Scientist: The target is EpsIG, a putative glycosyltransferase from Bacteroidales: MIFSGFGNAPAHMSFDRMAEAVDEFAKISEEEVLVQTGHTQYQFKYARTVKFMEHEELLETIKKASLVILQGGWGTIAESVDLGKKVISIPRRVGQECNHPQEEVVRHLEKMGCLIGCYDEKQLPMMVEKSRTFIPKQLPKGSAKKLLTEFFDSL

The starting nanobody, numbered sequentially, is: QVQLQESGGGLVQPGGSLRLSCAASGLTDDIYRMGWFRQAPGKEREFVAMIWISFDVTDYADSVKGRFTISRDNGKNTVYLQMDSLKPEDTAVYYCAASALVKDPNGRRRRITSWGQGTQVTVSS

Predicted starting complex, target first:
Amino acid sequence: MIFSGFGNAPAHMSFDRMAEAVDEFAKISEEEVLVQTGHTQYQFKYARTVKFMEHEELLETIKKASLVILQGGWGTIAESVDLGKKVISIPRRVGQECNHPQEEVVRHLEKMGCLIGCYDEKQLPMMVEKSRTFIPKQLPKGSAKKLLTEFFDSL
Amino acid sequence: QVQLQESGGGLVQPGGSLRLSCAASGLTDDIYRMGWFRQAPGKEREFVAMIWISFDVTDYADSVKGRFTISRDNGKNTVYLQMDSLKPEDTAVYYCAASALVKDPNGRRRRITSWGQGTQVTVSS
């Protein structure tokens, strides 16, 4: 199963370009795609959806996933990287989609070898193919959040 | 079942251009990507270019980037390979491929790839 998470962004910051890309990918995916939608306004047609998960359920879902497709918020990214998961991250753009520079964080982790950045959501199927041979860099257990906090503070 | 018909191959001088076409017929509604592969004598078949239908995004082998362009005709289930600045190393049989997602009898989704019969491209002075 492939898991995709949208974080807790409010409805007026709905990440519809990612939602559409993930749903179109779910249409052509051999594996089931499970999406945590949060407040996302997009109406999914092909992916299986849940609105919210308890944090323990979220971690269990991520552990079971063969691939994790996330927006650029660093909380779930850090947890997924610390679990050694293959992560594709589609960063939100500052303005209508978020108030924080997500792209810089995603690019930093990609440069370290920790995840695959997807900066054009239309390239999602190519990034999924790339993930088949991707071996994420293992960080010391529990270190991803600290590393991201230090990087963000240096911006 | 999907049937693929290539056309547009031939003989061309180095630096020349060719345009290959691949028309898909049969059960085409489930096709999600189409592409081109090539096989030179004594070599393994290699990836050339691919287009993802719903995403309209393309991918290319490094050896053809900047020289080859894949495109699609929305109304006709046809893909094209425009080949410019051709080199002798591009000499090969070019195969069209199409991937579709189908359900097996158990309801599992399966990728099925169909291949054309190939068209010869020869780049020679």

Colleague: Every structure and binding effect here is predicted by a model, not measured.

Scientist: Round one mutates the nanobody with Y32N and S54N. Tyr32 rests against target Ile28, and Ser54 grazes target Glu24. What happens?

Colleague: The pair is predicted to destabilize the complex severely, leaving no reliable pose. Losing the aromatic cover over Ile28 may contribute, but neither mutation is isolated.

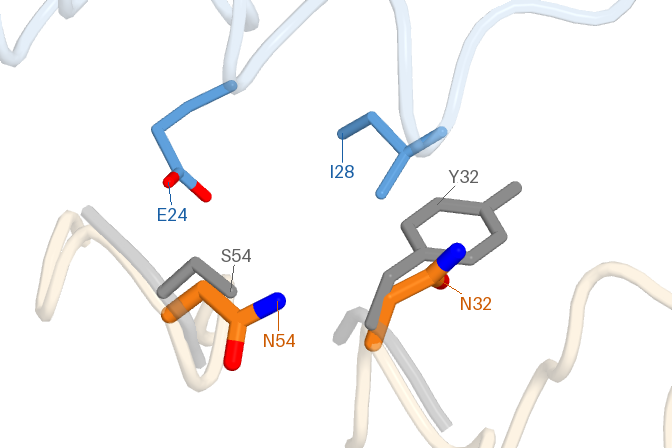
Y32N and S54N near target Glu24 and Ile28, with old side chains gray, new ones orange and target residues blue. Throughout, dashed lines are the polar contacts of just the one model drawn; a bond that most other predictions lack is treated as absent in the text.

Scientist: What about F55I with L101R? Phe55 sits among target Ala21, Glu24, Phe25, Lys122 and Pro125; Leu101 meets target Ile28, Ser29 and Glu30.

Colleague: This badly underperforms in silico, with no dependable placement. Isoleucine may underfill the ring's niche, while arginine brings charge beside hydrophobic Ile28.

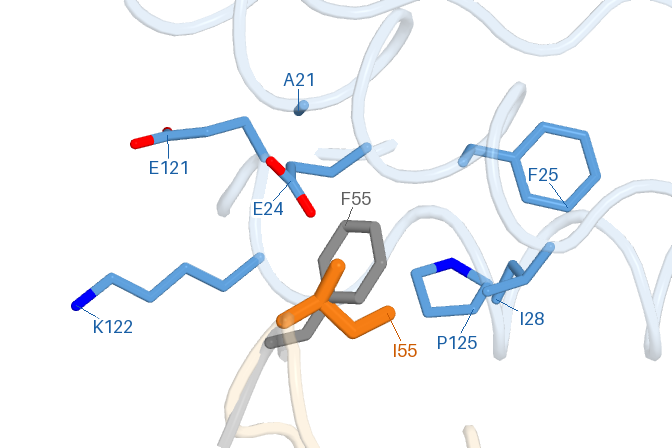
F55I overlaid on the earlier pose, near target Phe25 and Pro125.

Scientist: And L101I alone, against that same Ile28 to Glu30 stretch?

Colleague: It is predicted to improve binding and becomes the baseline. Ile101 touches only target Ile28, and binder Trp52 loses target Glu129, so the contacts don't explain the gain.

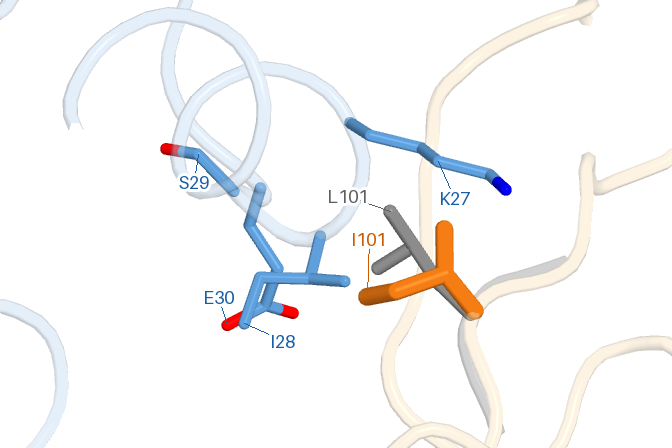
L101I beside target Lys27 through Glu30.

Scientist: Next come Y32R, F55S, R109K and R110F. Both rings lie on the target's helices, Arg109 hydrogen-bonds to its Lys27 and Ser29 backbone, and Arg110 brushes its Glu30.

Colleague: Together they are predicted to be very harmful. No convincing pose emerges, plausibly because two hydrophobic rings give way to polar side chains.

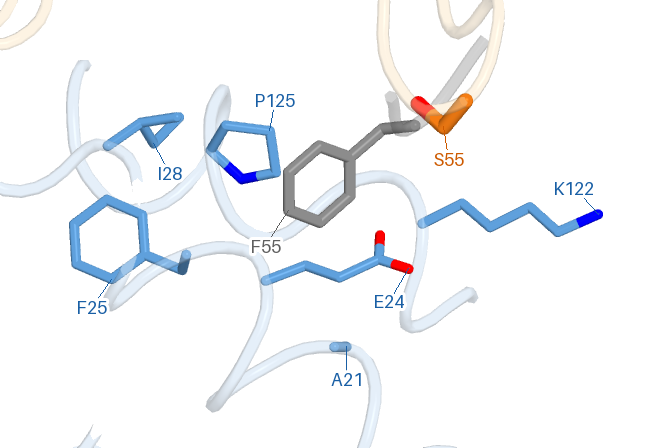
F55S overlaid on the earlier pose, near target Phe25 and Pro125.

Scientist: Suppose R109K comes with V57A, shortening a valine that touches target Gln123 and Met126?

Colleague: That is predicted to be harmless, but no better, so the baseline stays. Ala57 only skims target Lys122 and Gln123, while Lys109 bonds to the backbone of target Ala26 and Ser29. Lysine apparently takes over arginine's donor role.

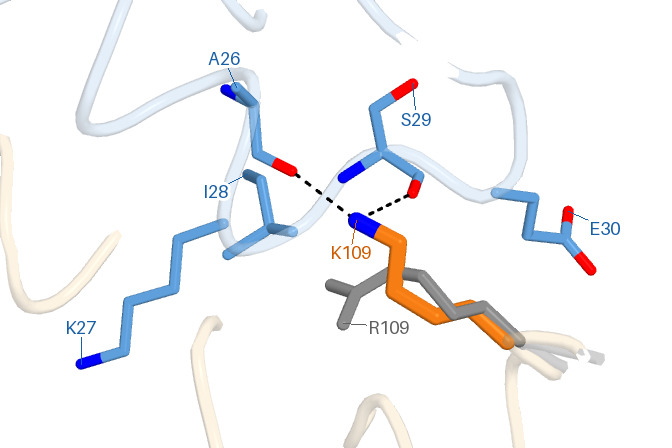
R109K beside target Ala26 through Glu30.

Scientist: Now R109K, at that backbone contact, is paired with I112K. Ile112 has no consistent target partner.

Colleague: This pair outperforms the baseline in silico and is kept. Lys109 again reaches target Ala26 and Ser29, while Lys112 finds no lasting partner. Binder Trp52 gains packing against target Ile28 and Glu129, and binder Arg111 gains a hydrogen bond to the Ile28 backbone. The benefit may be indirect, through how the loops settle.

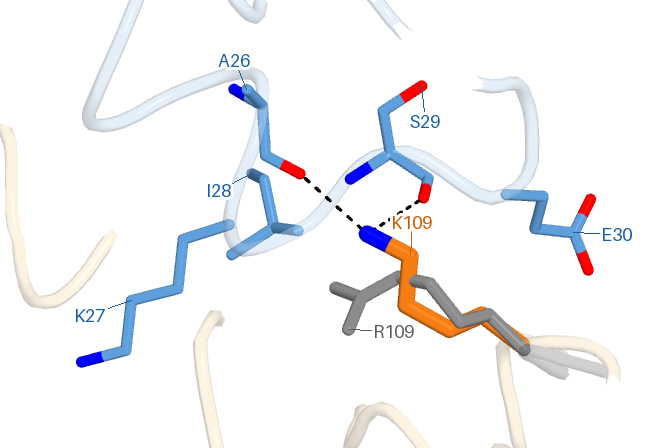
R109K with target Ala26, Lys27 and Ser29.

Scientist: Round seven combines D56G, V57A, T58I and N106Y. Val57 leans on target Met126, Thr58 grazes it, and Asp56 and Asn106 make no steady contact.

Colleague: The set is predicted to stabilize the complex, and all four carry forward. Their own contacts stay much the same, but binder Ser54 now hydrogen-bonds to target Glu24. Glycine's flexibility and alanine's small size may let CDR2 sit better, though no single mutation can take the credit.

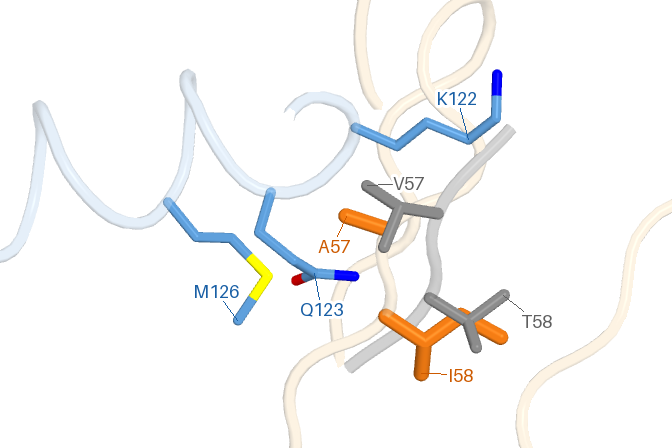
V57A and T58I near target Lys122, Gln123 and Met126.

Scientist: Then D30S, A57S, I58T and R111K? Asp30 has no regular partner, and Ala57 and Ile58 sit by target Met126. Arg111 hydrogen-bonds with target Ile28 and Glu30 and forms a salt bridge with target Glu129.

Colleague: They are predicted to impair binding. Ser57 bonds to the backbone of target Lys122, but the Ser54 bond disappears. Lys111 holds Glu30 and remains near the target's like-charged Arg132, yet loses Ile28 and Glu129. Arginine's branched head probably spans partners that lysine cannot.

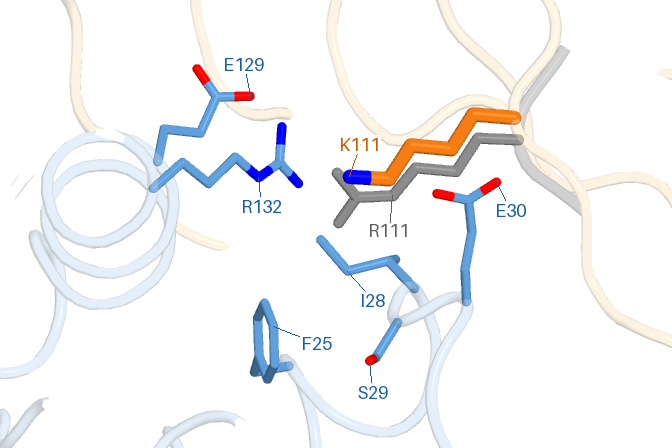
R111K among target Ile28, Glu30, Glu129 and Arg132.

Scientist: What does the reversion I101L do where isoleucine meets target Ile28?

Colleague: It underperforms in silico. Leucine still touches Ile28, so the difference is probably shape, with isoleucine's branch near the backbone fitting better.

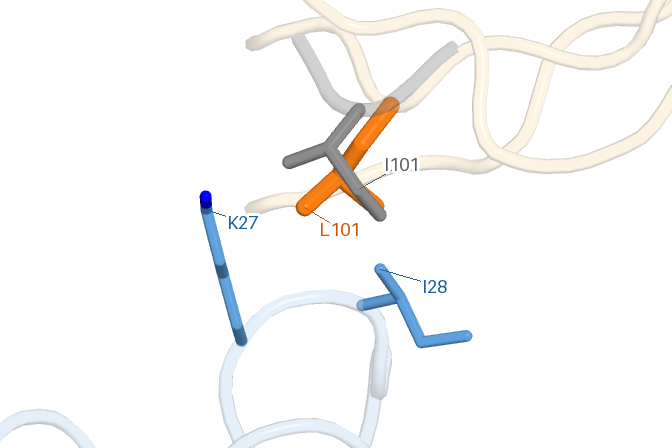
I101L beside target Lys27 and Ile28.

Scientist: And I101F, at the same contact?

Colleague: Phenylalanine is predicted to impair binding sharply, and the nanobody has no trustworthy placement. Hydrophobicity alone seems insufficient; the ring may be too bulky.

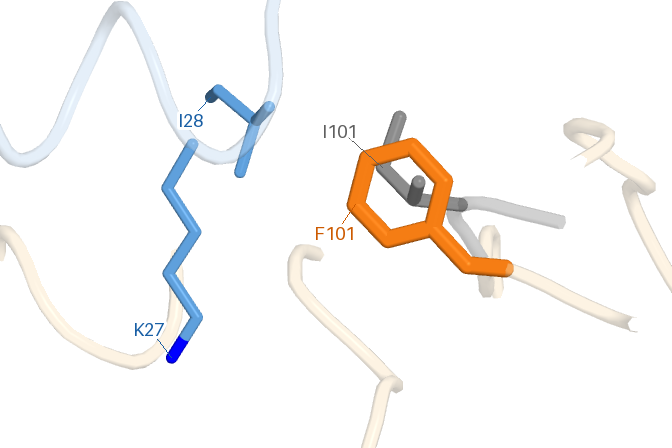
I101F beside target Lys27 and Ile28.

Scientist: Take W52Y, A57L, I101Y and K109R. Trp52 spans target Ile28, Pro125, Met126 and Glu129; the others meet target Met126, Ile28, and the Ala26 and Ser29 backbone, respectively.

Colleague: The predicted destabilization is large, with no credible pose. Tyrosine at 101 may crowd the site as phenylalanine seems to, but the other mutations could also contribute.

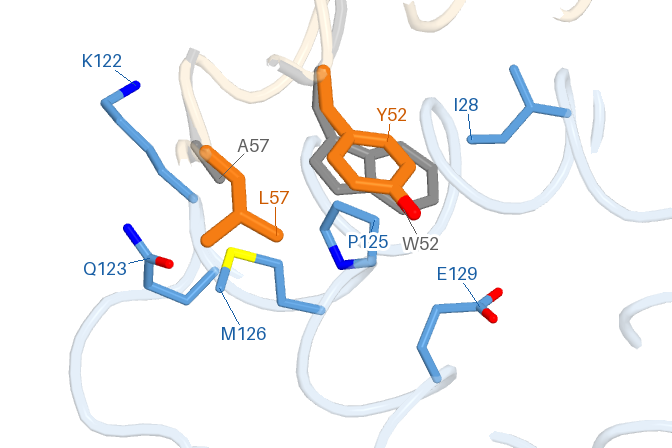
W52Y and A57L overlaid on the earlier pose, near target Ile28, Pro125 and Met126.

Scientist: How about Y32L, F55L, A57G and R111G? On the target, the old residues cover Ile28, the niche around Phe25, Met126, and the Glu30 and Glu129 region.

Colleague: This underperforms heavily in silico, and its placement is uncertain. Two rings and a salt-bridging side chain go at once, and the glycines may loosen the loops.

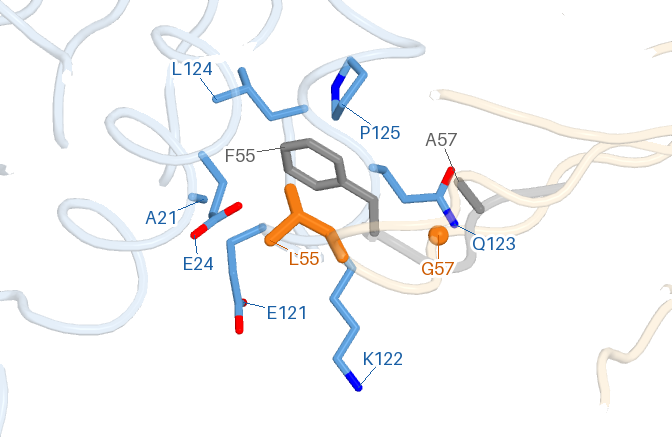
F55L and A57G near target Ala21, Glu24, Lys122 and Pro125.

Scientist: Next, A57Y and K109H change the alanine on target Met126 and the lysine bonded to target Ala26 and Ser29.

Colleague: The combination is predicted to be highly harmful, leaving no reliable contacts to inspect. Tyrosine may be too large there, or histidine may suit the backbone poorly.

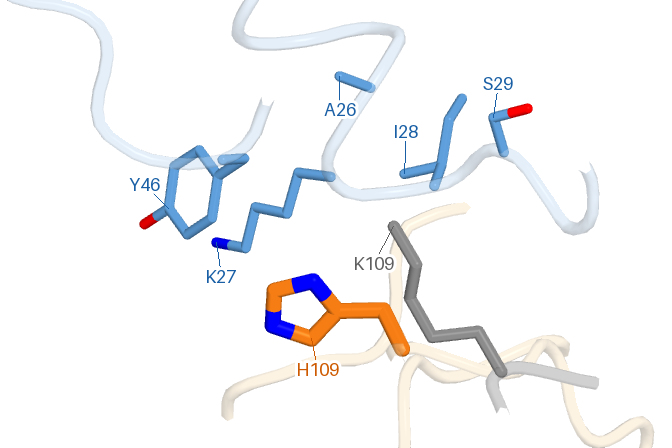
K109H near target Ala26, Ser29 and Tyr46.

Scientist: At those same contacts, what if A57V and K109R restore the original residues?

Colleague: That is predicted to impair binding. Yet Val57 adds target Lys122 and Gln123, and Arg109 adds a bond to the target's Lys27 backbone. Extra contacts need not mean a better fit, and these don't account for the result.

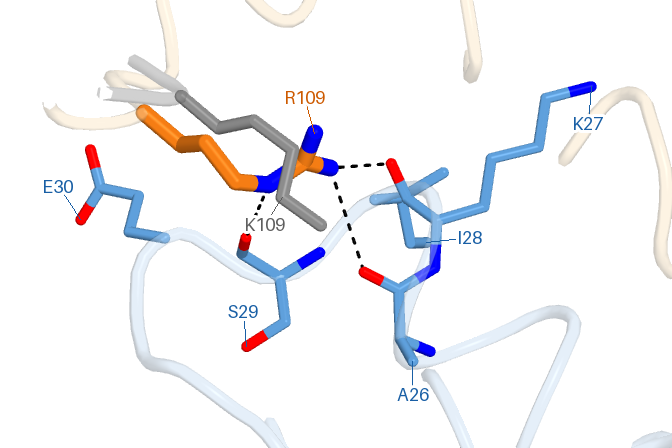
K109R beside target Ala26, Lys27 and Ser29.

Scientist: What about W52M alone, where tryptophan reaches from target Ile28 to Pro125, Met126 and Glu129?

Colleague: It is predicted to destabilize the complex greatly, and no clear pose remains. A flexible methionine probably cannot replace the broad, flat ring that bridges two helices.

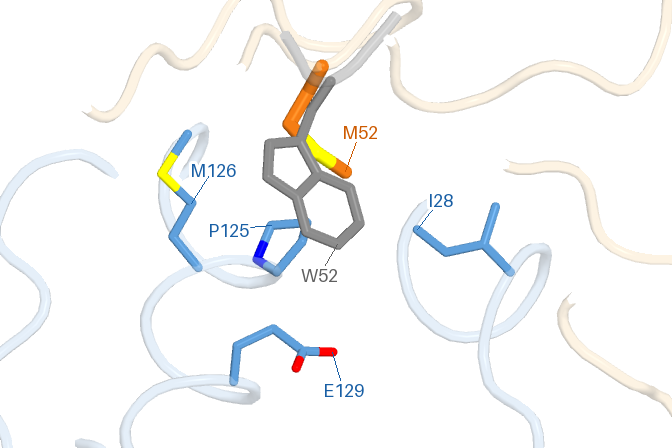
W52M among target Ile28, Pro125, Met126 and Glu129.

Scientist: And F55K, in the niche lined by target Ala21, Glu24, Phe25, Lys122 and Pro125?

Colleague: Predicted binding is severely impaired, with no settled placement. Despite the nearby Glu24, this niche likely favors a nonpolar ring over a charge that must shed water.

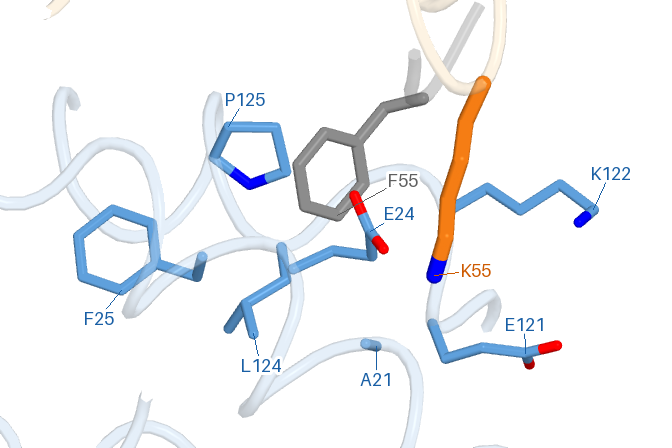
F55K overlaid on the earlier pose, near target Glu24, Phe25 and Pro125.

Scientist: Now Y32N with K109N, replacing the ring on target Ile28 and the donor to the target's backbone?

Colleague: They underperform in silico, though a pose survives. Asn32 still touches Ile28, Asn109 bonds to the backbone of target Ala26, Lys27 and Ser29, and binder Arg33 gains a salt bridge to target Glu129. However, binder Ser54, Ala57 and Arg111 lose their links to target Glu24, Met126 and Ile28, respectively. The shorter side chains may shift how the nanobody sits.

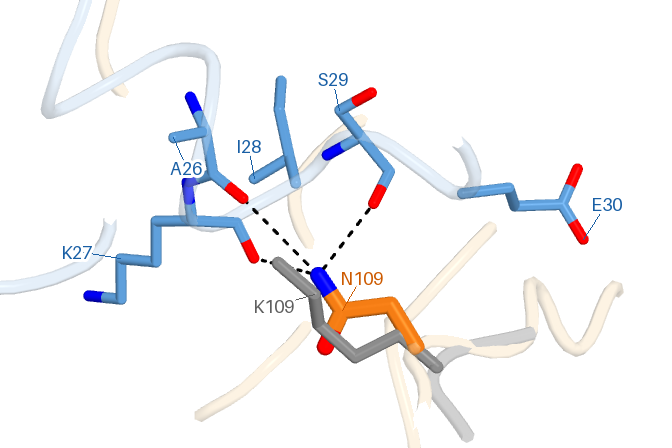
K109N beside target Ala26, Lys27 and Ser29.

Scientist: Which design is best overall?

Colleague: The baseline from round seven, carrying D56G, V57A, T58I, L101I, N106Y, R109K and I112K. It far outperforms the start in silico, with moderate confidence in its predicted interface.

Its sequence is: QVQLQESGGGLVQPGGSLRLSCAASGLTDDIYRMGWFRQAPGKEREFVAMIWISFGAIDYADSVKGRFTISRDNGKNTVYLQMDSLKPEDTAVYYCAASAIVKDPYGRKRRKTSWGQGTQVTVSS

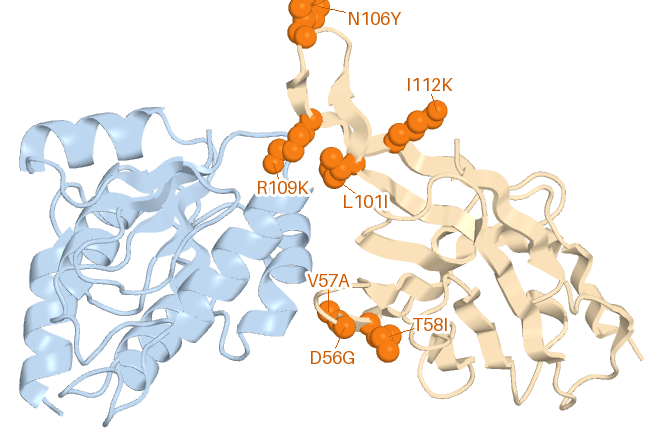
The final complex, with the target pale blue, the binder pale orange and mutated side chains as orange spheres.

Scientist: So what does this target want from a binder?

Colleague: The predictions favor aromatic packing across two target helices, with binder Trp52 over Ile28, Pro125 and Met126, and binder Phe55 in the niche by Phe25. Target Ile28 is also covered by binder Tyr32 and by position 101, where isoleucine does better than leucine and far better than phenylalanine.

Around that core, they favor a small Ala57 on target Met126, Ser54 bonding to target Glu24, a donor such as Lys109 for the target's Ala26 and Ser29 backbone, and Arg111 linking target Ile28, Glu30 and Glu129. These preferences, like that for Tyr32, are less certain because they come from combined mutations. The clearest things to avoid are methionine in place of the ring at 52, a positive charge at 55 and aromatic bulk at 101.